A nanobody against a liver fatty acid-binding protein

The target, liver fatty acid-binding protein from a cartilaginous fish: MGISIKEKYSLVCYLSLLHCTDQTFIVMAFNGKYELENQDNFGPFMKALGLSDEMIEKGNDLKSVSEIVQNGNHFKITVTTGTKVLTNEFIVGQETDVQTPTGAKMKAIINLEGTNKLVLKAENVTSITELTGDRLVNTMTIGNIVYTRQSKKIC

The starting nanobody, numbered sequentially along its chain: QVQLVESGGGLVQPGGSLRLSCAASGFTLDALNMAWFRQAPGKEREGVSWLLGDDGTTTYVDSVKDRFTISRHNANNTVYLQMNMLKPEDTAIYYCAAYDLFIDTLFLIFKKYWGQGTQVTVSS

Folding the sequences together gives this model.
């Protein structure tokens, strides 16, 4: 051993402190894979969007899995619902093109509040996604109708 | 850009038939969900019939089931609403709509496009 125990311990603490300070701007809180656990007001919310009762019934029981890769303000979100897969990337606070399943694009700005809340406002819809423990809670609002989705981290 | 142009409305007697057309441009018909809405005088716009883009599933509000048929013809990029056994309460402006809906943990992608409408009047 070329370094004394005291020097070896001090070096490890110093490097750990450097990694902590160097990584304070790199937030990874949302990283993970999340499975839809439950939802509330799906039917009324979809009716407000103009969907038929049969389309609502078809969509109500589909499993949804979201994979989030966060590196600081950069997010990559891949959602699998039934057989459909959609991937979107954005940087917090910057206008981005959100791609739809049909290939159409729409412009959006997603903001991060603190380390655990993403906020998107578009036209008459507000979407808020909050990380609470091992759960993601997404709340979407149109007028008086509040639709809530809760997903559990599975890895 | 997405455009929807309706045609085929008119005046018809009770029990008669009309076929509405919705010519679409700026997208292929199987890329979006299609729908017909109507707005009667003094009332809010209501859905009438839907056609899903991905699997072709059709649905109808109960008041028009077995009387109205939604269909598409991909070669001319047109959606139709065949209306049979028309009643005075079917009197309305009929609108073609196209929409895209996807929901994930952060994004609600909902885009709806409207045509300008076509008048259907059912009276003696």
């Amino acid at each position: 051993m070329g370094i004394s125990i005291k020097e070896k311990y001090s070096l490890v603490c110093y490097l750990s402190l450097l990694h902590c300070t160097d990584q304070t701007f790199i937030v990874m809180a949302f990283n993970g894979k999340y499975e839809l656990e439950n939802q509330d007001n799906f039917g009324p919310f979809m009716k407000a969007l103009g969907l038929s009762d049969e389309m609502i019934e078809k969509g109500n029981d589909l499993k949804s899995v979201s994979e989030i890769v966060q590196n600081g303000n950069h997010f990559k979100i891949t959602v699998t619902t039934g057989t459909k897969v959609l991937t979107n990337e954005f940087i917090v606070g910057q206008e981005t093109d959100v791609q739809t399943p049909t290939g159409a694009k729409m412009k959006a700005i997603i903001n991060l509040e603190g380390t655990n809340k993403l906020v998107l406002k578009a036209e008459n819809v507000t979407s808020i996604t909050e990380l609470t423990g091992d759960r993601l809670v997404n709340t979407m609002t149109i007028g008086n109708i509040v639709y809530t989705r809760q997903s559990k981290k599975i890895c | 850009q997405v455009q929807l142009v309706e045609s085929g409305g008119g005046l018809v007697q009770p029990g008669g038939s009309l076929r509405l057309s919705c010519a679409a441009s700026g997208f292929t018909l199987d890329a979006l969900n299609m729908a017909w809405f109507r707005q009667a005088p003094g009332k809010e716009r209501e859905g009438v019939s839907w056609l899903l883009g991905d699997d072709g599933t059709t649905t109808y509000v109960d008041s028009v089931k077995d009387r109205f048929t939604i269909s598409r013809h991909n070669a001319n990029n047109t959606v139709y609403l065949q209306m049979n056994m028309l009643k005075p309460e079917d009197t309305a402006i009929y609108y073609c709509a196209a929409y895209d809906l996807f929901i994930d943990t952060l994004f609600l992608i909902f885009k709806k496009y409207w045509g300008q409408g076509t008048q259907v009047t059912v009276s003696s």

The site combines greasy strand residues such as I77, F90 and M140, polar ones such as S66, N88 and R149, and a helical region bearing L49, M55 and K58. The binder's CDR3 reaches the strands, while CDR2 lies against the helices. All structures and outcomes here come from computer prediction, not measurement. Each variant is compared with the template, the best design so far.

The first variant, D104G with T105D, is predicted to improve binding and becomes the template. In CDR3, D104 rested against target V79, which glycine only grazes. T105 made a backbone hydrogen bond to target T129, whereas D105 hydrogen-bonds to target S66 and S151 and forms a salt bridge with R149. The acid seems better placed here, though either swap could be responsible.

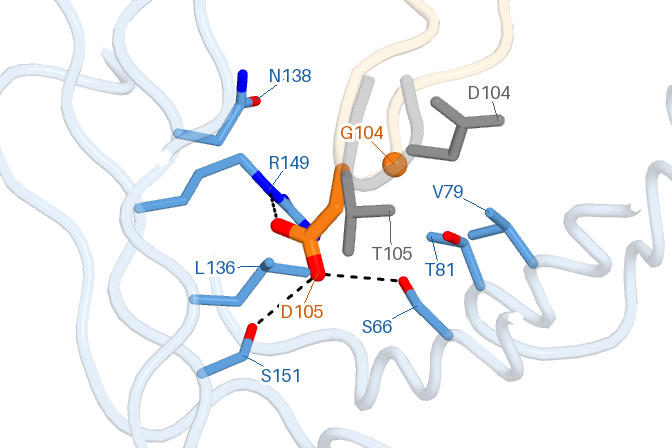
Binder swaps D104G and T105D near target S66, V79, R149 and S151, with old side chains gray, new ones orange and target residues blue. In every panel, a dashed line is a polar contact in that particular model; the text goes by what most predictions agree on, which may be fewer bonds.

With N33S, D55E, L106N and I109W, predicted binding is reduced. No reliable pose emerges. L106 lay against target F90, I110 and L118, probably poor company for a polar asparagine, but the other swaps may contribute.

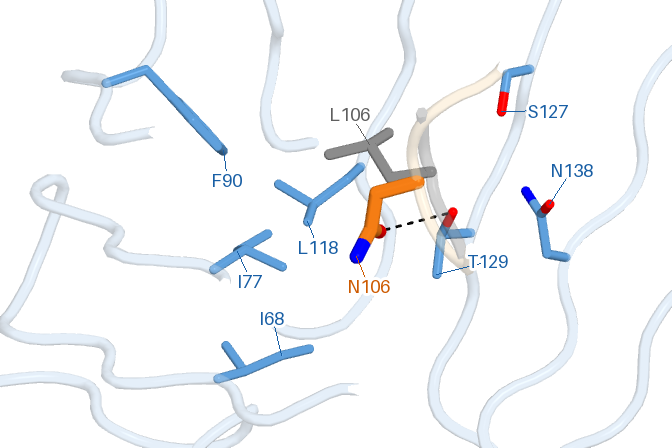
Binder swap L106N beside target F90, L118 and T129.

D55E with F107W leaves predicted binding about the same. In CDR2, E55 loses the salt bridge to target K58. W107 keeps most of the phenylalanine's partners, trading target I77 for L120, so this pocket appears to accept a larger aromatic ring.

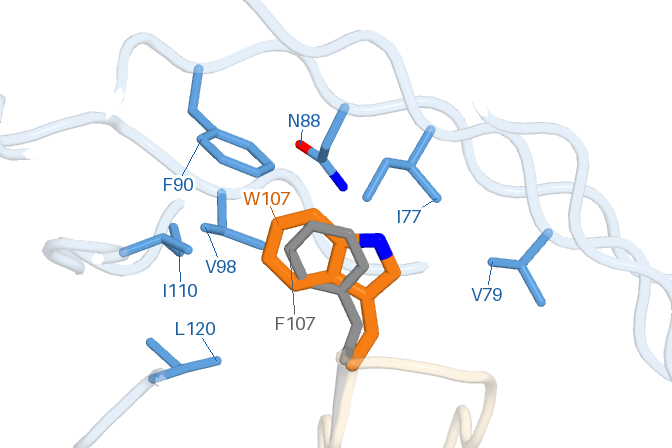
Binder swap F107W beside target I77, F90, V98 and L120.

The combination I103L, L108F and F110Y is computed to be neutral. L103 adds contact with target F42, F108 reaches target L49, and Y110 hydrogen-bonds to the L49 backbone while losing target L51. New contacts alone do not guarantee a gain.

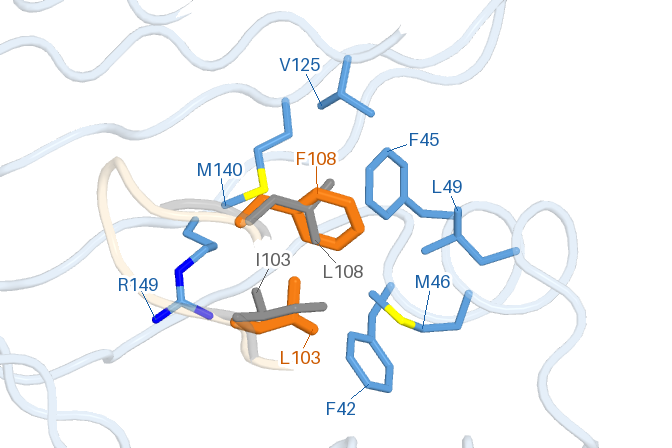
Binder swaps I103L and L108F beside target F42, M46, L49 and M140.

Pairing L108F with K111Q also leaves predicted binding essentially unchanged. The ring again adds L49 to the leucine's target partners F45, V125 and M140. K111 had no stable partner, and glutamine only brushes target M106.

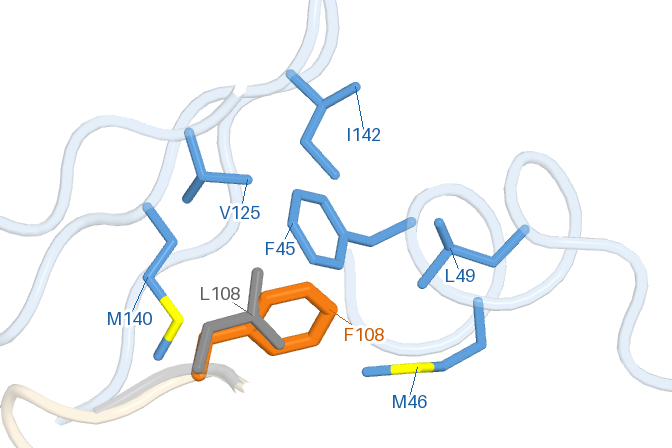
Binder swap L108F beside target F45, L49, V125 and M140.

G104Y with F107T is predicted to impair binding severely, and no dependable pose results. Tyrosine may not fit where glycine sat near target V79 and R149. Threonine, meanwhile, removes the ring that lay against target I77, F90 and V98.

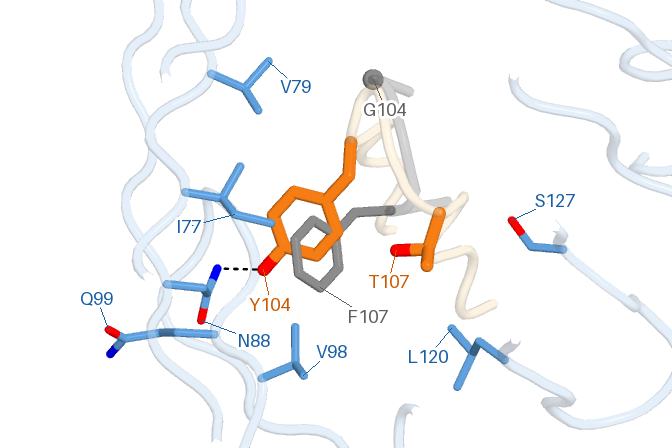
Binder swaps G104Y and F107T near target I77, V79, N88 and V98.

Together, T57N, F102L and F110M are computed to be highly unfavorable. The template's T57 hydrogen-bonded to target K58, F102 lay against target V79, L86 and P101, and F110 covered target L49 and L51. Without a trustworthy pose, the cause stays open.

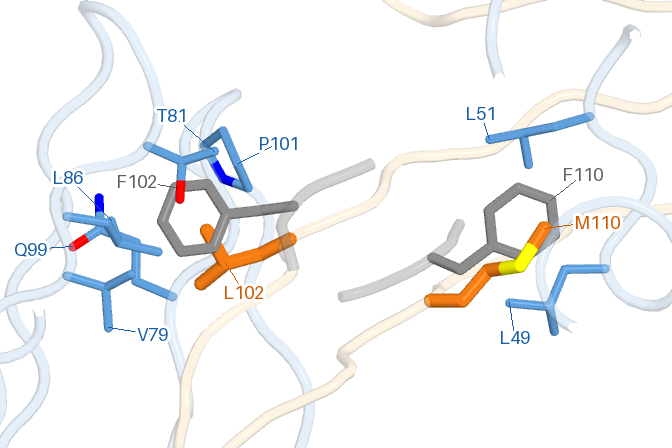
Binder swaps F102L and F110M near target L49, L51, V79 and L86.

For A31P with F102L, predicted binding is unchanged. In CDR1, P31 gains a backbone hydrogen bond to target K84, and L102 keeps the ring's partners except target T81. Leucine is tolerated here, which suggests that the previous loss involved T57N or F110M.

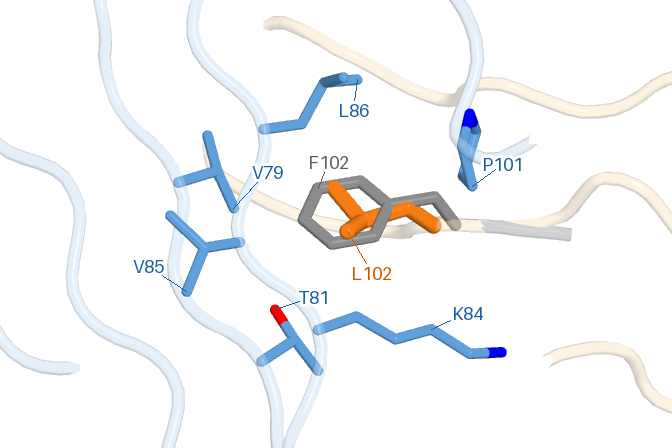
Binder swap F102L beside target V79, T81, L86 and P101.

Y99F, L106V, I109L and F110Y are together predicted to strengthen binding, and all enter the template. Position 99 remains marginal. V106 exchanges target F90, I110 and L118 for I77, while L109 exchanges target P101 for L86 and V98. Y110 again bonds to the target's L49 backbone. Better hydrophobic fit is plausible, but no swap is isolated.

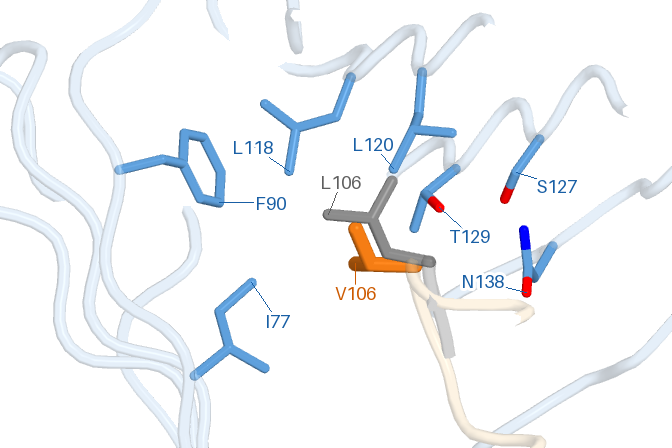
Binder swap L106V beside target I77, F90, L118 and T129.

Predicted binding is improved by D30G, L52D and L108F, which are carried forward. Position 30 has no lasting contact either way. L52 leaned on target M55 and K58, whereas D52 forms a salt bridge with K58. F108 adds target L49 and I142. Since L108F appeared in neutral variants earlier, the new charge pair is an attractive but unproven explanation.

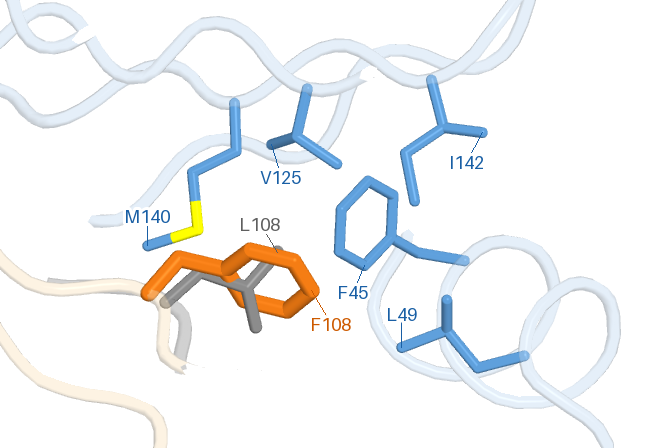
Binder swap L108F beside target F45, L49, M140 and I142.

D52F, F99V and F107H are predicted to weaken binding sharply, leaving no credible pose. The variant removes the acid facing target K58, shrinks a peripheral side chain, and offers a more polar ring to the pocket of target I77, F90 and L120. Both the lost charge and the added polarity could be costly.

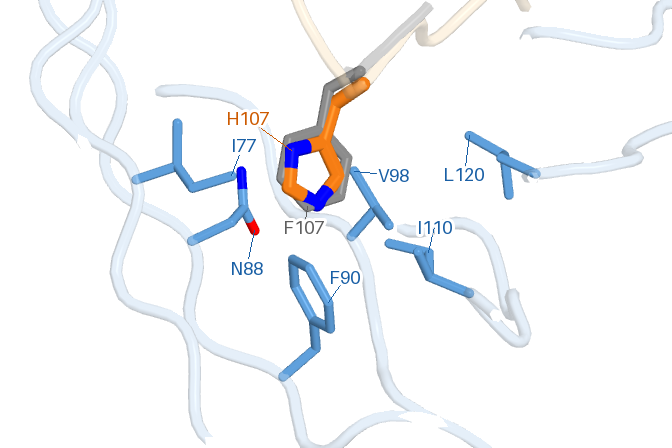
Binder swap F107H beside target I77, F90, V98 and L120.

L32P with F102Y is computed to be favorable and gives the next template. Y102 keeps target V79, L86 and P101, adds V98, and hydrogen-bonds to N88, a natural use for its hydroxyl. P32 has less contact with target T102 than leucine did, but binder F27 and T28 now engage that loop. D105 loses its salt bridge to target R149, so that pairing appears dispensable.

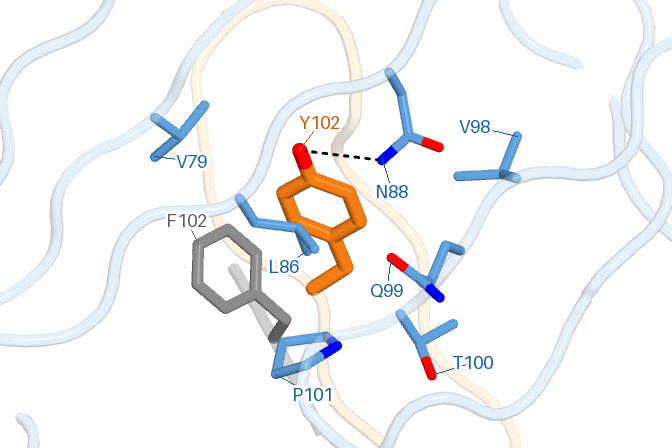
Binder swap F102Y beside target V79, L86, N88 and V98.

With L109T and K112R, predicted binding is greatly reduced. L109 lay against target M106 and L120, while the smaller, polar threonine meets only V98. R112 loses the lysine's hydrogen bond to the target's L49 backbone. Either change might matter.

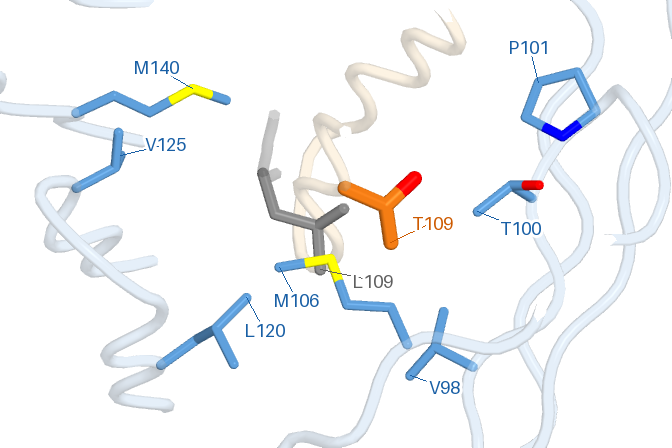
Binder swap L109T beside target V98, M106 and L120.

The set T28V, N33R and Y102R is computed to be strongly unfavorable. V28 loses hydrogen bonds to the target backbone at T102 and G103, while R33 still touches target M55. R102 gives up target V79, V98 and the bond to N88, and its charge probably suits this greasy patch poorly.

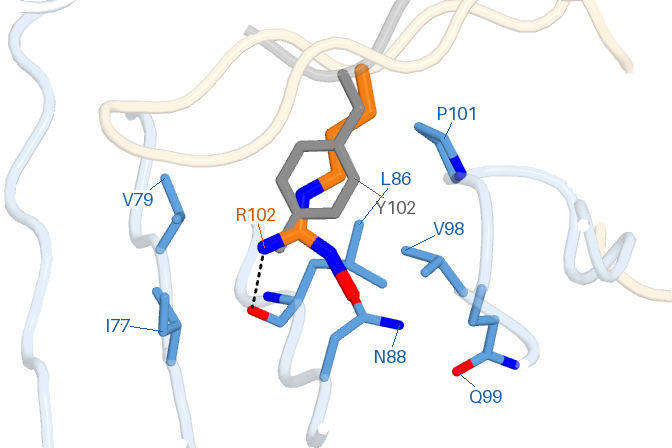
Binder swap Y102R beside target V79, L86, N88 and V98.

T57E with D105E is predicted to impair binding markedly. Yet E57 turns a hydrogen bond with target K58 into a salt bridge, and E105 pairs with target R149. E105 does lose the aspartate's hydrogen bond to target S66, so extra length may matter, but the contacts do not explain so large a drop.

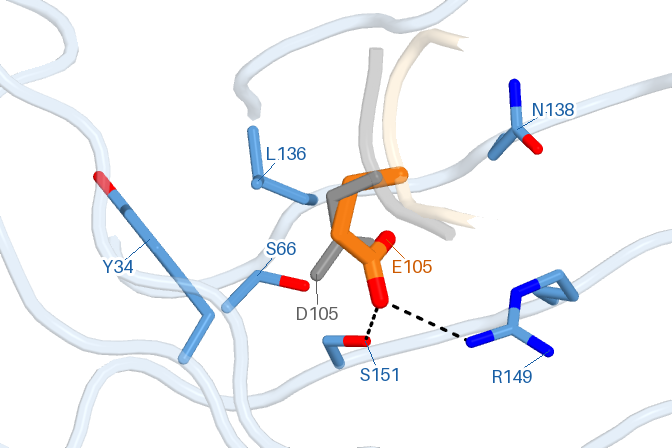
Binder swap D105E beside target S66, N138, R149 and S151.

Predicted binding also falls steeply with L29Y, F99Y, Y102F and D105Y. Y29 loses target Q99 and G103, Y99 shifts toward target M55, and F102 cannot hydrogen-bond to target N88. Y105, like glutamate, lacks the bond to target S66. Positions 99 and 102 merely regain earlier residues, which casts more suspicion on 29 and 105.

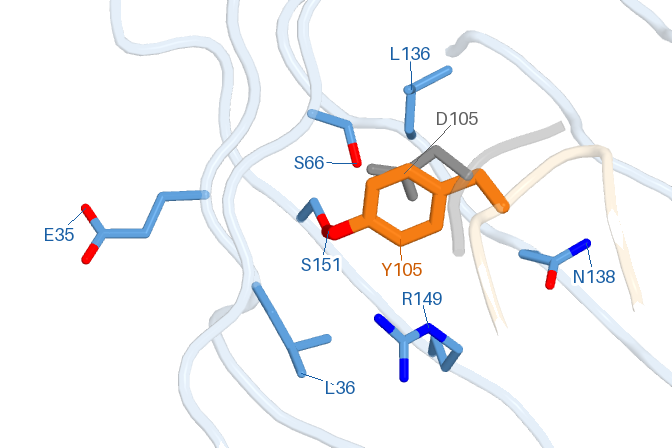
Binder swap D105Y beside target S66, L136, N138 and S151.

I103L with K112R is predicted to improve binding, and both are kept. L103 retains target M46 and R149, loses Y147, and gains a backbone hydrogen bond to R149. R112 preserves the lysine's contacts with target L49. I103L appeared in a neutral variant before, so context seems to matter. Arginine's acceptability here points to L109T in the earlier loss.

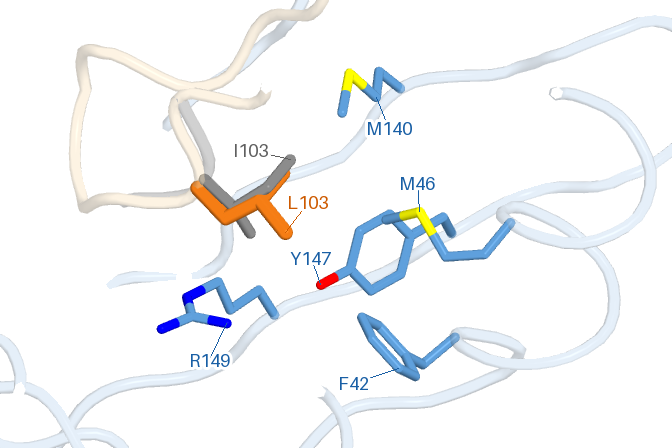
Binder swap I103L beside target M46, Y147 and R149.

This variant is the best overall, with predicted binding far stronger than at the start and a confidently modelled interface.

Its sequence: QVQLVESGGGLVQPGGSLRLSCAASGFTLGAPNMAWFRQAPGKEREGVSWLDGDDGTTTYVDSVKDRFTISRHNANNTVYLQMNMLKPEDTAIYYCAAFDLYLGDVFFLYKRYWGQGTQVTVSS

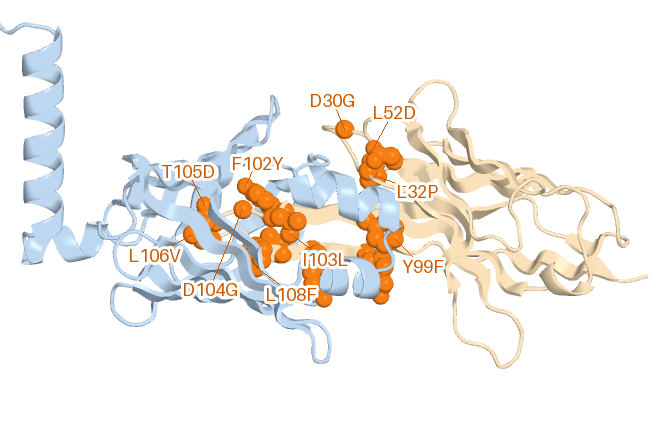
The final complex, with the target pale blue, the binder pale orange and side chains that differ from the start as orange spheres.

The predictions favor a largely hydrophobic CDR3 with a few well-placed polar groups. The binder's main features are tyrosine at 102 to reach target N88, glycine at 104, and a short acid at 105 for target S66, N138 and S151. Aliphatic residues suit 103, 106 and 109, and a large hydrophobic ring suits 107, against target I77, F90 and V98. Aromatics suit 108 and 110, although their partners shift: in the final model, Y110 covers target F45, L49 and V125, while F108 lies by target M140, Y147 and R149. At the rim, the favored binder offers aspartates to target K58 and K84, and CDR1 backbone hydrogen bonds to target T102.

The predictions argue against bulk at binder position 104, longer side chains at 105, arginine at 102, and polar residues at 106, 107 or 109. Each of these was tried alongside other swaps, so these cautions remain inferences.